Researcher: How does a binder grip a site where leucine and phenylalanine sit among acidic side chains and glycine-containing loops? The target is a leucyl aminopeptidase from Pseudomonadota.

Its sequence: MLFKDYGPHLDEAFSESLDDIAARNARLIDAAGRASQVRFVDEAGNLLTGSLKPARKWTSVDGMGNLDVVPGEIATHVTDLRGSIVFSGTFLSTIPFAVKYKVVERLATLHIEGSAIVGFDSDHPGFRHDFASYLERHANHRRIEEFGIGTNLGIKGLYGRNAGFEERHPGLHLGLGGGEQGSHHLDLIFAKGTLAFDDRIVFDRAFTV

The starting 67-residue minibinder: MSKYIEIKIDFNSSDEEIKKKLKKEKKRLQKKYKNKESIARMFDAFYRRIKAARKKGYKHVILVVPP

Modelled complex:
């Protein structure tokens, strides 16, 4: 299913060349293959890390024959993510977090250990209730099943429309849950933060690979 | 989420019927959006999804566009 509720932003999703996106995906995957650690530094300077060894399989969504139509993502599973990071951005889910919260700034600090949400802090009482309820509804909901990087430079912003193209927006997204009966996938799509493979920055508001 | 049109492409349809249906929608959307080349790329990607879904044995695909 493609382009739900894109409204005025539909023509952003394919405004970058597919060849350019595919090449970017390939360069990122090659850089990741040479590295031992992935690092994400949030907007406050906090660090999230995980191992890239042994070598990771990366999916590449580049528009070259995929069932996913909107290009611009690489994704893998990292089993040992750890850190406490500030979340600003939006959501993508069958549970409509984005409908209620739209695009948020510093909504929560996520406490991550072993690629699971082990706790979180938020000054927003509604979000504290909603996110705690999500995490409690199914054991799988705490697990970060997807470490994803949006790579589509044609997409100019996050819009809070709960639309599939938003996870193609440049930056980190973490996918919780999904893939099990009764588990609802919830993407946390980060508007801010820097990605590095080892000490090499690969994304800081722009890609450097 | 209520602001979209579903286009079901049934693989029992001929290639000509599928092309005609997609060409009609492409022209409609190119009148609505400033970046006509982006809309053209989107429909090229729809064709690739159709080919991939056929190869995987699906019976149909559902494409989603704005009204």
């Amino acid at each position: 299913m493609l382009f739900k509720d894109y409204g005025p932003h539909l023509d952003e999703a394919f405004s970058e060349s597919l060849d350019d996106i595919a090449a970017r995906n390939a360069r990122l995957i090659d850089a990741a293959g040479r590295a031992s650690q992935v690092r994400f530094v949030d907007e406050a300077g906090n660090l999230l890390t995980g191992s890239l060894k042994p070598a990771r399989k990366w999916t590449s969504v580049d528009g070259m024959g995929n069932l996913d139509v909107v290009p611009g993502e690489i994704a893998t599973h990292v089993t040992d993510l750890r850190g406490s990071i500030v979340f600003s951005g939006t959501f993508l889910s069958t549970i409509p977090f984005a409908v209620k919260y739209k695009v948020v700034e510093r909504l929560a600090t996520l406490h991550i250990e072993g690629s699971a949400i082990v706790g979180f802090d938020s000054d927003h009482p509604g979000f504290r209730h909603d996110f705690a309820s999500y995490l409690e509804r199914h054991a799988n909901h705490r697990r970060i099943e997807e470490f994803g990087i949006g790579t589509n430079l044609g997409i100019k912003g996050l819009y809070g429309r709960n639309a599939g193209f938003e996870e193609r927006h440049p930056g980190l997204h973490l996918g919780l849950g999904g893939g099990e009966q009764g588990s609802h996938h919830l993407d946390l799509i980060f508007a801010k933060g820097t990605l590095a493979f080892d000490d090499r920055i690969v994304f800081d508001r722009a890609f450097t690979v | 989420m209520s602001k979209y049109i579903e286009i079901k492409i049934d693989f029992n349809s001929s290639d000509e019927e599928i092309k005609k249906k997609l060409k009609k929608e492409k022209k409609r959307l190119q009148k609505k959006y400033k970046n006509k080349e982006s809309i053209a790329r989107m429909f090229d990607a729809f064709y690739r999804r159709i080919k991939a879904a056929r190869k995987k044995g699906y019976k149909h695909v559902i494409l989603v566009v704005p009204p």

Modeller: That design lays its second helix across the target's L10, F14 and V69, with nearby loops and a strand also making contact. Every structure and binding outcome here is a computer prediction, not a measurement.

Researcher: Each round builds on the baseline, the best design so far. The first pairs F11V, at a binder loop position with no lasting contact, with S38Q. The binder's helical S38 hydrogen-bonds to the target backbone at D11, F14 and S15. True or false: the pair would favor binding.

Modeller: False; it is predicted to disfavor binding. No reliable bound arrangement emerges. Glutamine may be too large so near the target backbone, though F11V could also contribute.

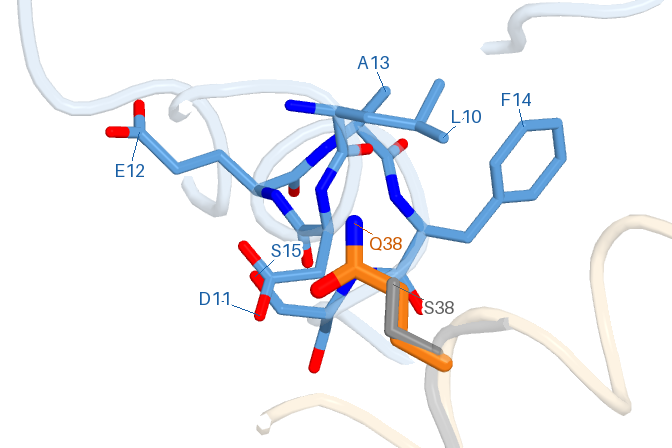
S38Q overlaid on the baseline pose near target D11, F14 and S15, with the old side chain gray, the new one orange and target residues blue. These views use one predicted model apiece and draw its polar contacts as dashes; only those that persist from model to model count as bonds in the text.

Researcher: Farther along the helix, R48 grazes the target's L18 and G63 to G65. Would the R48K variant bind better or worse than the baseline?

Modeller: Worse, by prediction, and its placement is uncertain. Lysine keeps the charge, and arginine's faint contacts don't explain the loss.

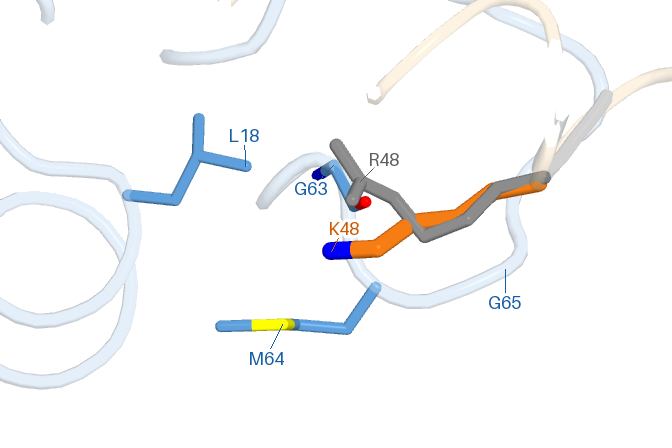
R48K overlaid on the baseline pose near target L18, G63, M64 and G65.

Researcher: S38L removes the hydroxyl from the serine nestled against target D11, F14 and S15. Is binding gained or reduced?

Modeller: Predicted binding is reduced, with no dependable pose. Leucine could suit the target's F14 chemically, but probably lacks room.

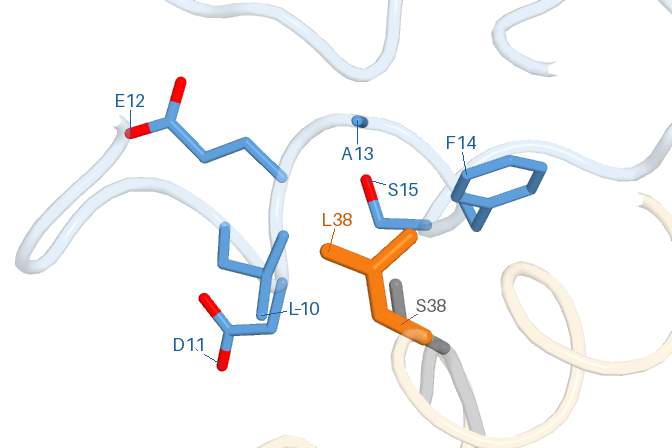
S38L overlaid on the baseline pose beside target L10 through S15.

Researcher: Evaluate S38H, which sets a polar ring against that same stretch: better binder, worse binder, or equivalent?

Modeller: A worse binder, as modelled, again without a settled pose. Histidine can form hydrogen bonds, so size looks like the shared problem.

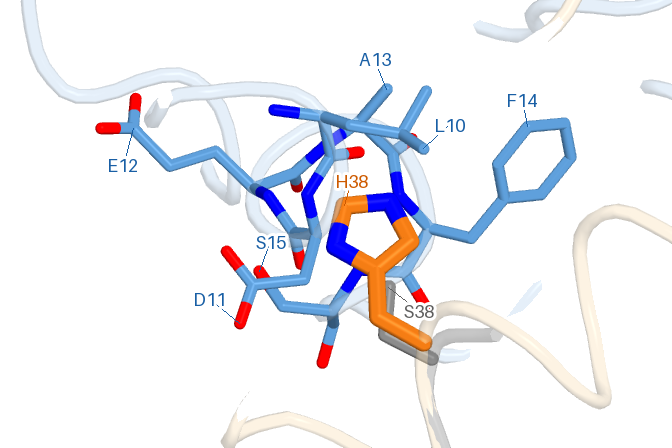
S38H overlaid on the baseline pose beside target L10 through S15.

Researcher: S38N changes that serine again, alongside R41L. The binder's R41 rests on target F14 and hydrogen-bonds to the backbone of F14 and S15. True or false: these would favor binding.

Modeller: False; computed binding falls, and the binder cannot be placed reliably. Asparagine may crowd position 38, while leucine's side chain cannot hydrogen-bond. Either could be responsible.

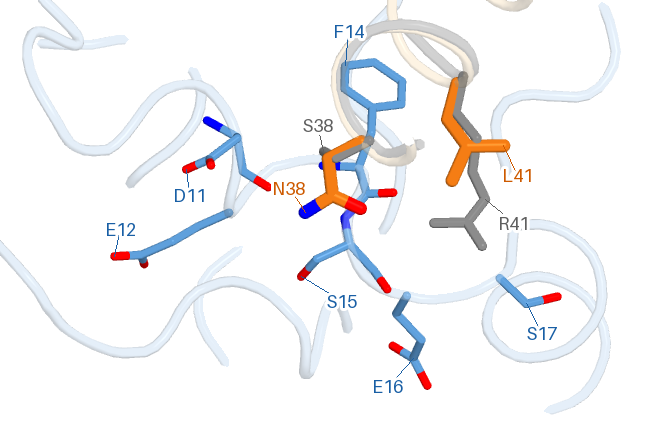
S38N and R41L overlaid on the baseline pose near target D11, F14, S15 and E16.

Researcher: The binder's A52, on the same helix, only brushes target G65 and L67. Would A52Q bind better or worse?

Modeller: Better in the prediction, so A52Q enters the baseline. Glutamine hydrogen-bonds to target N66. Elsewhere, binder F46 meets target M1, and binder V64 pairs its backbone with those of M1 and K4. The gain may come from the longer polar reach or from these wider adjustments.

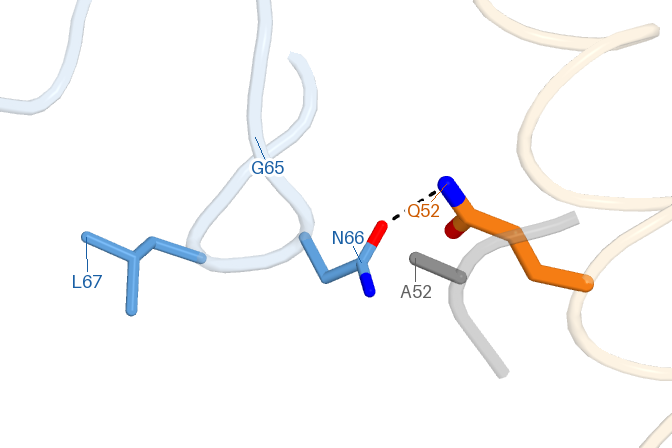
A52Q beside target G65, N66 and L67.

Researcher: D44R reverses a helix charge that has no steady partner. I62T changes a binder strand residue whose backbone bonds to that of target M1. Is binding gained or reduced with both?

Modeller: Greatly reduced, as predicted, leaving no trustworthy pose. Threonine can keep a backbone bond but might weaken the binder's own hydrophobic packing. This round cannot separate the mutations.

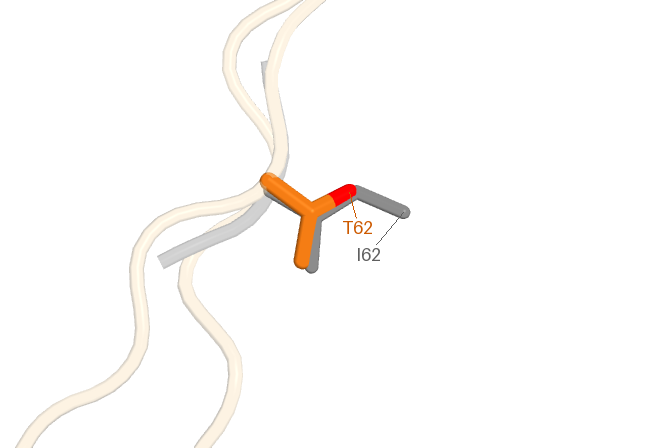
I62T overlaid on the baseline pose, with no target residue close enough to draw.

Researcher: Binder R41 bonds to the backbone of target F14 and S15 and leans on F14 and S17, while R48 skims target L18 and G63. Evaluate R41N with R48N: better, worse, or equivalent?

Modeller: A far better predicted binder, and both are kept. N41 retains the contact and backbone bond with F14, while N48 bonds to the G63 backbone and lies against target M64. Binder R49 gains a backbone partner in target G65, though binder Y33 and K34 lose hydrogen bonds. Short amides plausibly let the helix settle against exposed backbone, but the credit belongs to the pair.

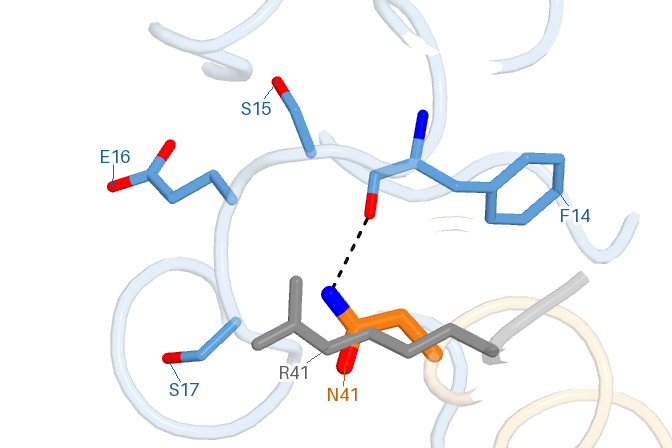
R41N beside target F14, S15, E16 and S17.

Researcher: In the binder, loop residue K34 hardly reaches target D11, and strand residue L63 has no lasting contact. True or false: K34P with L63Y would favor binding.

Modeller: False; modelled binding is far worse. P34 makes no steady contact, Y63 meets target M1, and the pose shifts. Binder K36 gains a salt bridge to D11, but Y33 and N35 lose their packing there. Proline may distort the loop, or tyrosine may displace the binder.

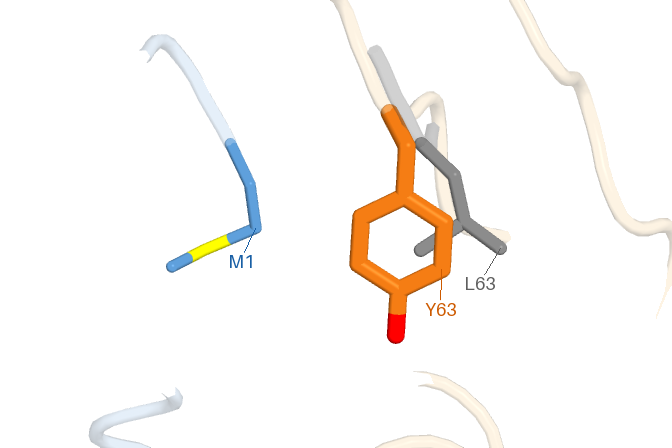
L63Y near target M1, with the old binder overlaid on the new pose.

Researcher: Binder loop residue Y33 covers target L10 and D11, and I62 now has no steady contact. Would Y33R with I62T bind better or worse?

Modeller: It is expected to bind worse. R33 keeps L10 and forms a salt bridge with D11, but binder V64 and P66 lose their hold on target K4 and L10. Lost packing may outweigh the charge pair. I62T is in both losing combinations that test it, which makes it a suspect without isolating it.

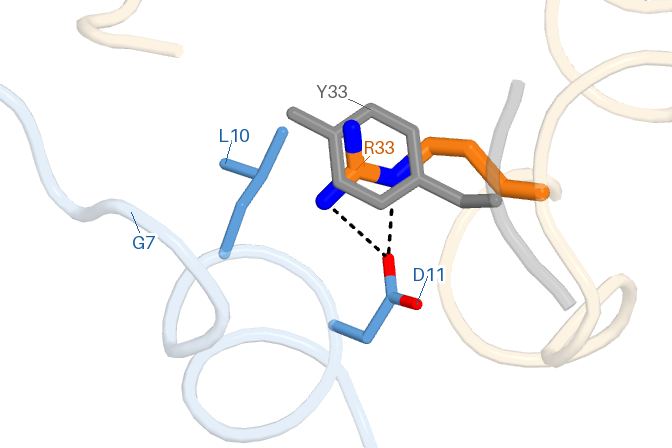
Y33R beside target G7, L10 and D11.

Researcher: Binder S38 now bonds to the backbone of target D11 and touches D11 and F14, while D44 just reaches target L18. Is binding gained or reduced with S38A and D44R?

Modeller: Gained, by prediction, and both join the baseline. A38 fits against D11, F14 and S15, R44 only grazes L18, and binder R49 loses its packing against target G65. Smallness seems to matter more than a hydroxyl at 38. Arginine might also complement the acidic surroundings, so neither gets sole credit.

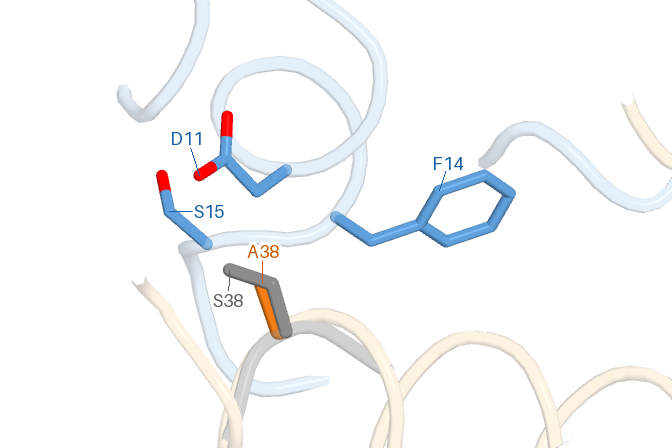
S38A beside target D11, F14 and S15.

Researcher: With A38 in that niche and binder Q52 now resting on target G65, evaluate A38M with Q52M: better, worse, or equivalent?

Modeller: A far worse binder, as computed. M38 keeps the same neighbors and M52 adds target L67, but the pose moves. Binder R44 gains a salt bridge to target D19, while N35 loses target D11 and Y33 loses L10. Bulk at 38 probably pries that loop away, although Q52M may contribute.

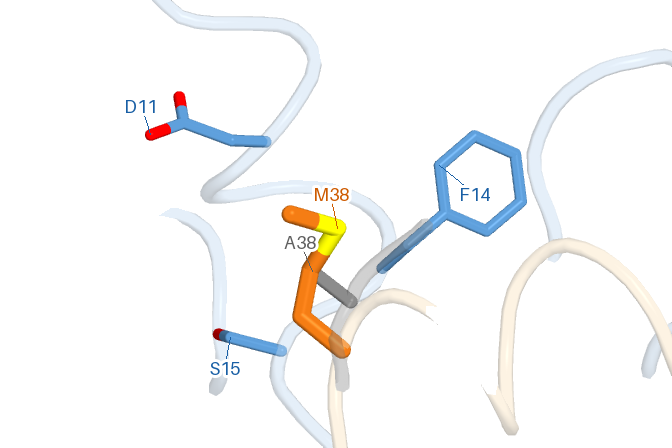
A38M beside target D11, F14 and S15.

Researcher: In the binder's loops, Y4 lies against target K4, and N35 touches target D11 and bonds to it through its own backbone. True or false: Y4F with N35R would favor binding.

Modeller: False; predicted binding weakens. R35 keeps the bond, adds a salt bridge to D11 and reaches target E12. However, F4 and binder V64 lose K4, and binder I39 loses target L10. Again, a new charge pair apparently fails to repay lost packing.

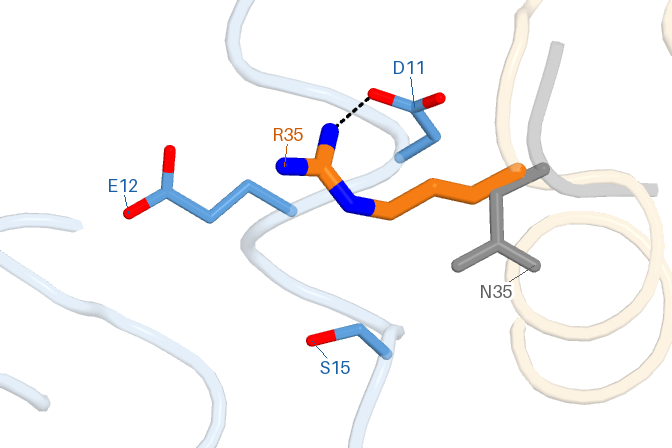
N35R beside target D11, E12 and S15.

Researcher: Binder loop residue K3 has no regular partner, and helical A45 lightly touches target L18, G63 and V69. Would K3R with A45L bind better or worse?

Modeller: Far worse, in the prediction. L45 presses on target G63 and P71, and binder R49 gains contacts nearby. But binder A38, I39 and N41 lose packing against target S15, L10 and F14, respectively. Leucine likely wedges the helix outward, though K3R isn't ruled out.

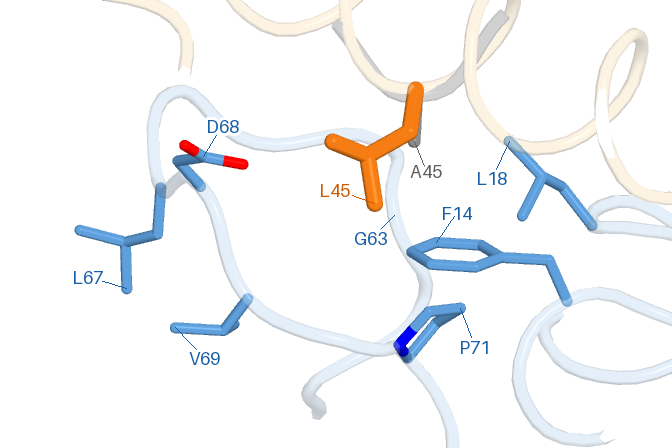
A45L among target F14, L18, G63, V69 and P71.

Researcher: Q52A restores alanine where the glutamine meets target G65. Is binding gained or reduced?

Modeller: Neither; predicted binding is about the same, and the baseline keeps Q52. Alanine also touches G65. Glutamine's earlier bond to target N66 is already absent, which may explain why its length now matters little.

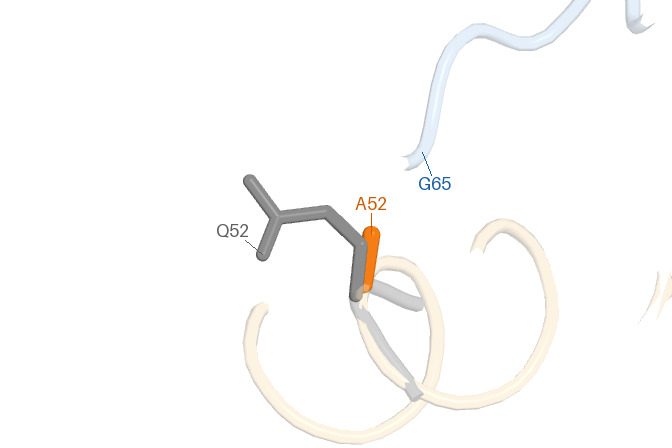
Q52A beside target G65.

Researcher: Binder Y33 sits on target L10 and D11, while N41 touches target F14 and bonds to the backbone of F14 and E16. Evaluate Y33R with N41R: better, worse, or equivalent?

Modeller: A far worse binder, as modelled. R33 adds a salt bridge to D11 and a bond to the target's G7 backbone. R41 bonds along the backbone from F14 to E16, but its packing moves from F14 to E16, S17 and L18. The pose shifts, and binder I39 loses L10. The long side chains may gain polar partners at the cost of hydrophobic fit.

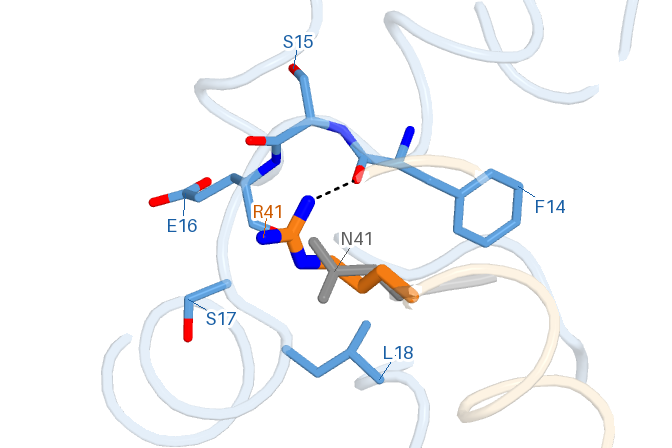
N41R beside target F14 through L18.

Researcher: Binder K34 brushes target D11, while N48 bonds to the backbone of target G63 and touches M64. True or false: K34W with N48D would favor binding.

Modeller: False; predicted binding drops sharply, with no credible pose. Aspartate lacks the amide that can donate a hydrogen bond to a backbone carbonyl, and it brings negative charge to an acidic site. That is a plausible cause, but so is the bulky tryptophan.

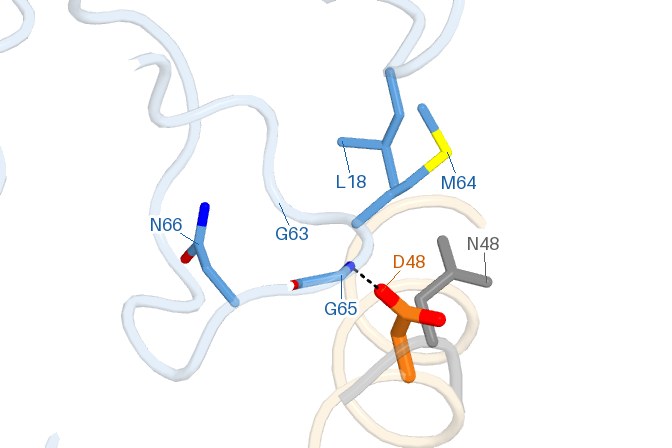
N48D overlaid on the baseline pose near target L18 and G63 through N66.

Researcher: Which design comes out best overall?

Modeller: The one carrying S38A, R41N, D44R, R48N and A52Q. It is predicted to bind far better than the start, with a confidently modelled interface.

Its sequence: MSKYIEIKIDFNSSDEEIKKKLKKEKKRLQKKYKNKEAIANMFRAFYNRIKQARKKGYKHVILVVPP

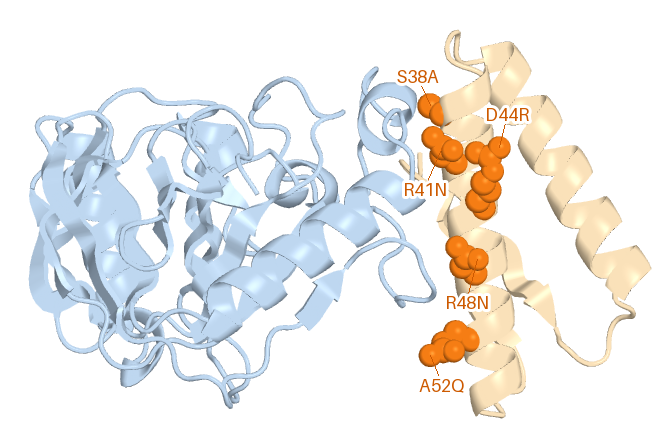
The whole final complex, with the target pale blue, the binder pale orange and side chains that differ from the start as orange spheres.

Researcher: What does this target want from a binder?

Modeller: The predictions favor a closely seated helix that covers hydrophobic side chains and hydrogen-bonds to exposed backbone. The binder's Y33, I39, M42 and P66 cover target L10, with M42 also on F14. Binder F46 and R49 meet target V69, Y4 and V64 flank target K4, and N35 holds target D11.

Along the helix, they favor small residues at 38 and probably 45, and short neutral amides at 41 and 48, supported as a pair. Those amides and R49 reach the target backbone at F14, E16, G63 and G65. In the final setting, position 52 accepts glutamine or alanine.

They argue against bulk at 38 and, less certainly because the mutations come in pairs, against leucine at 45, aspartate at 48 and threonine at 62. They also disfavor trading established packing for salt bridges to target D11, since every variant that gains one has weaker predicted binding.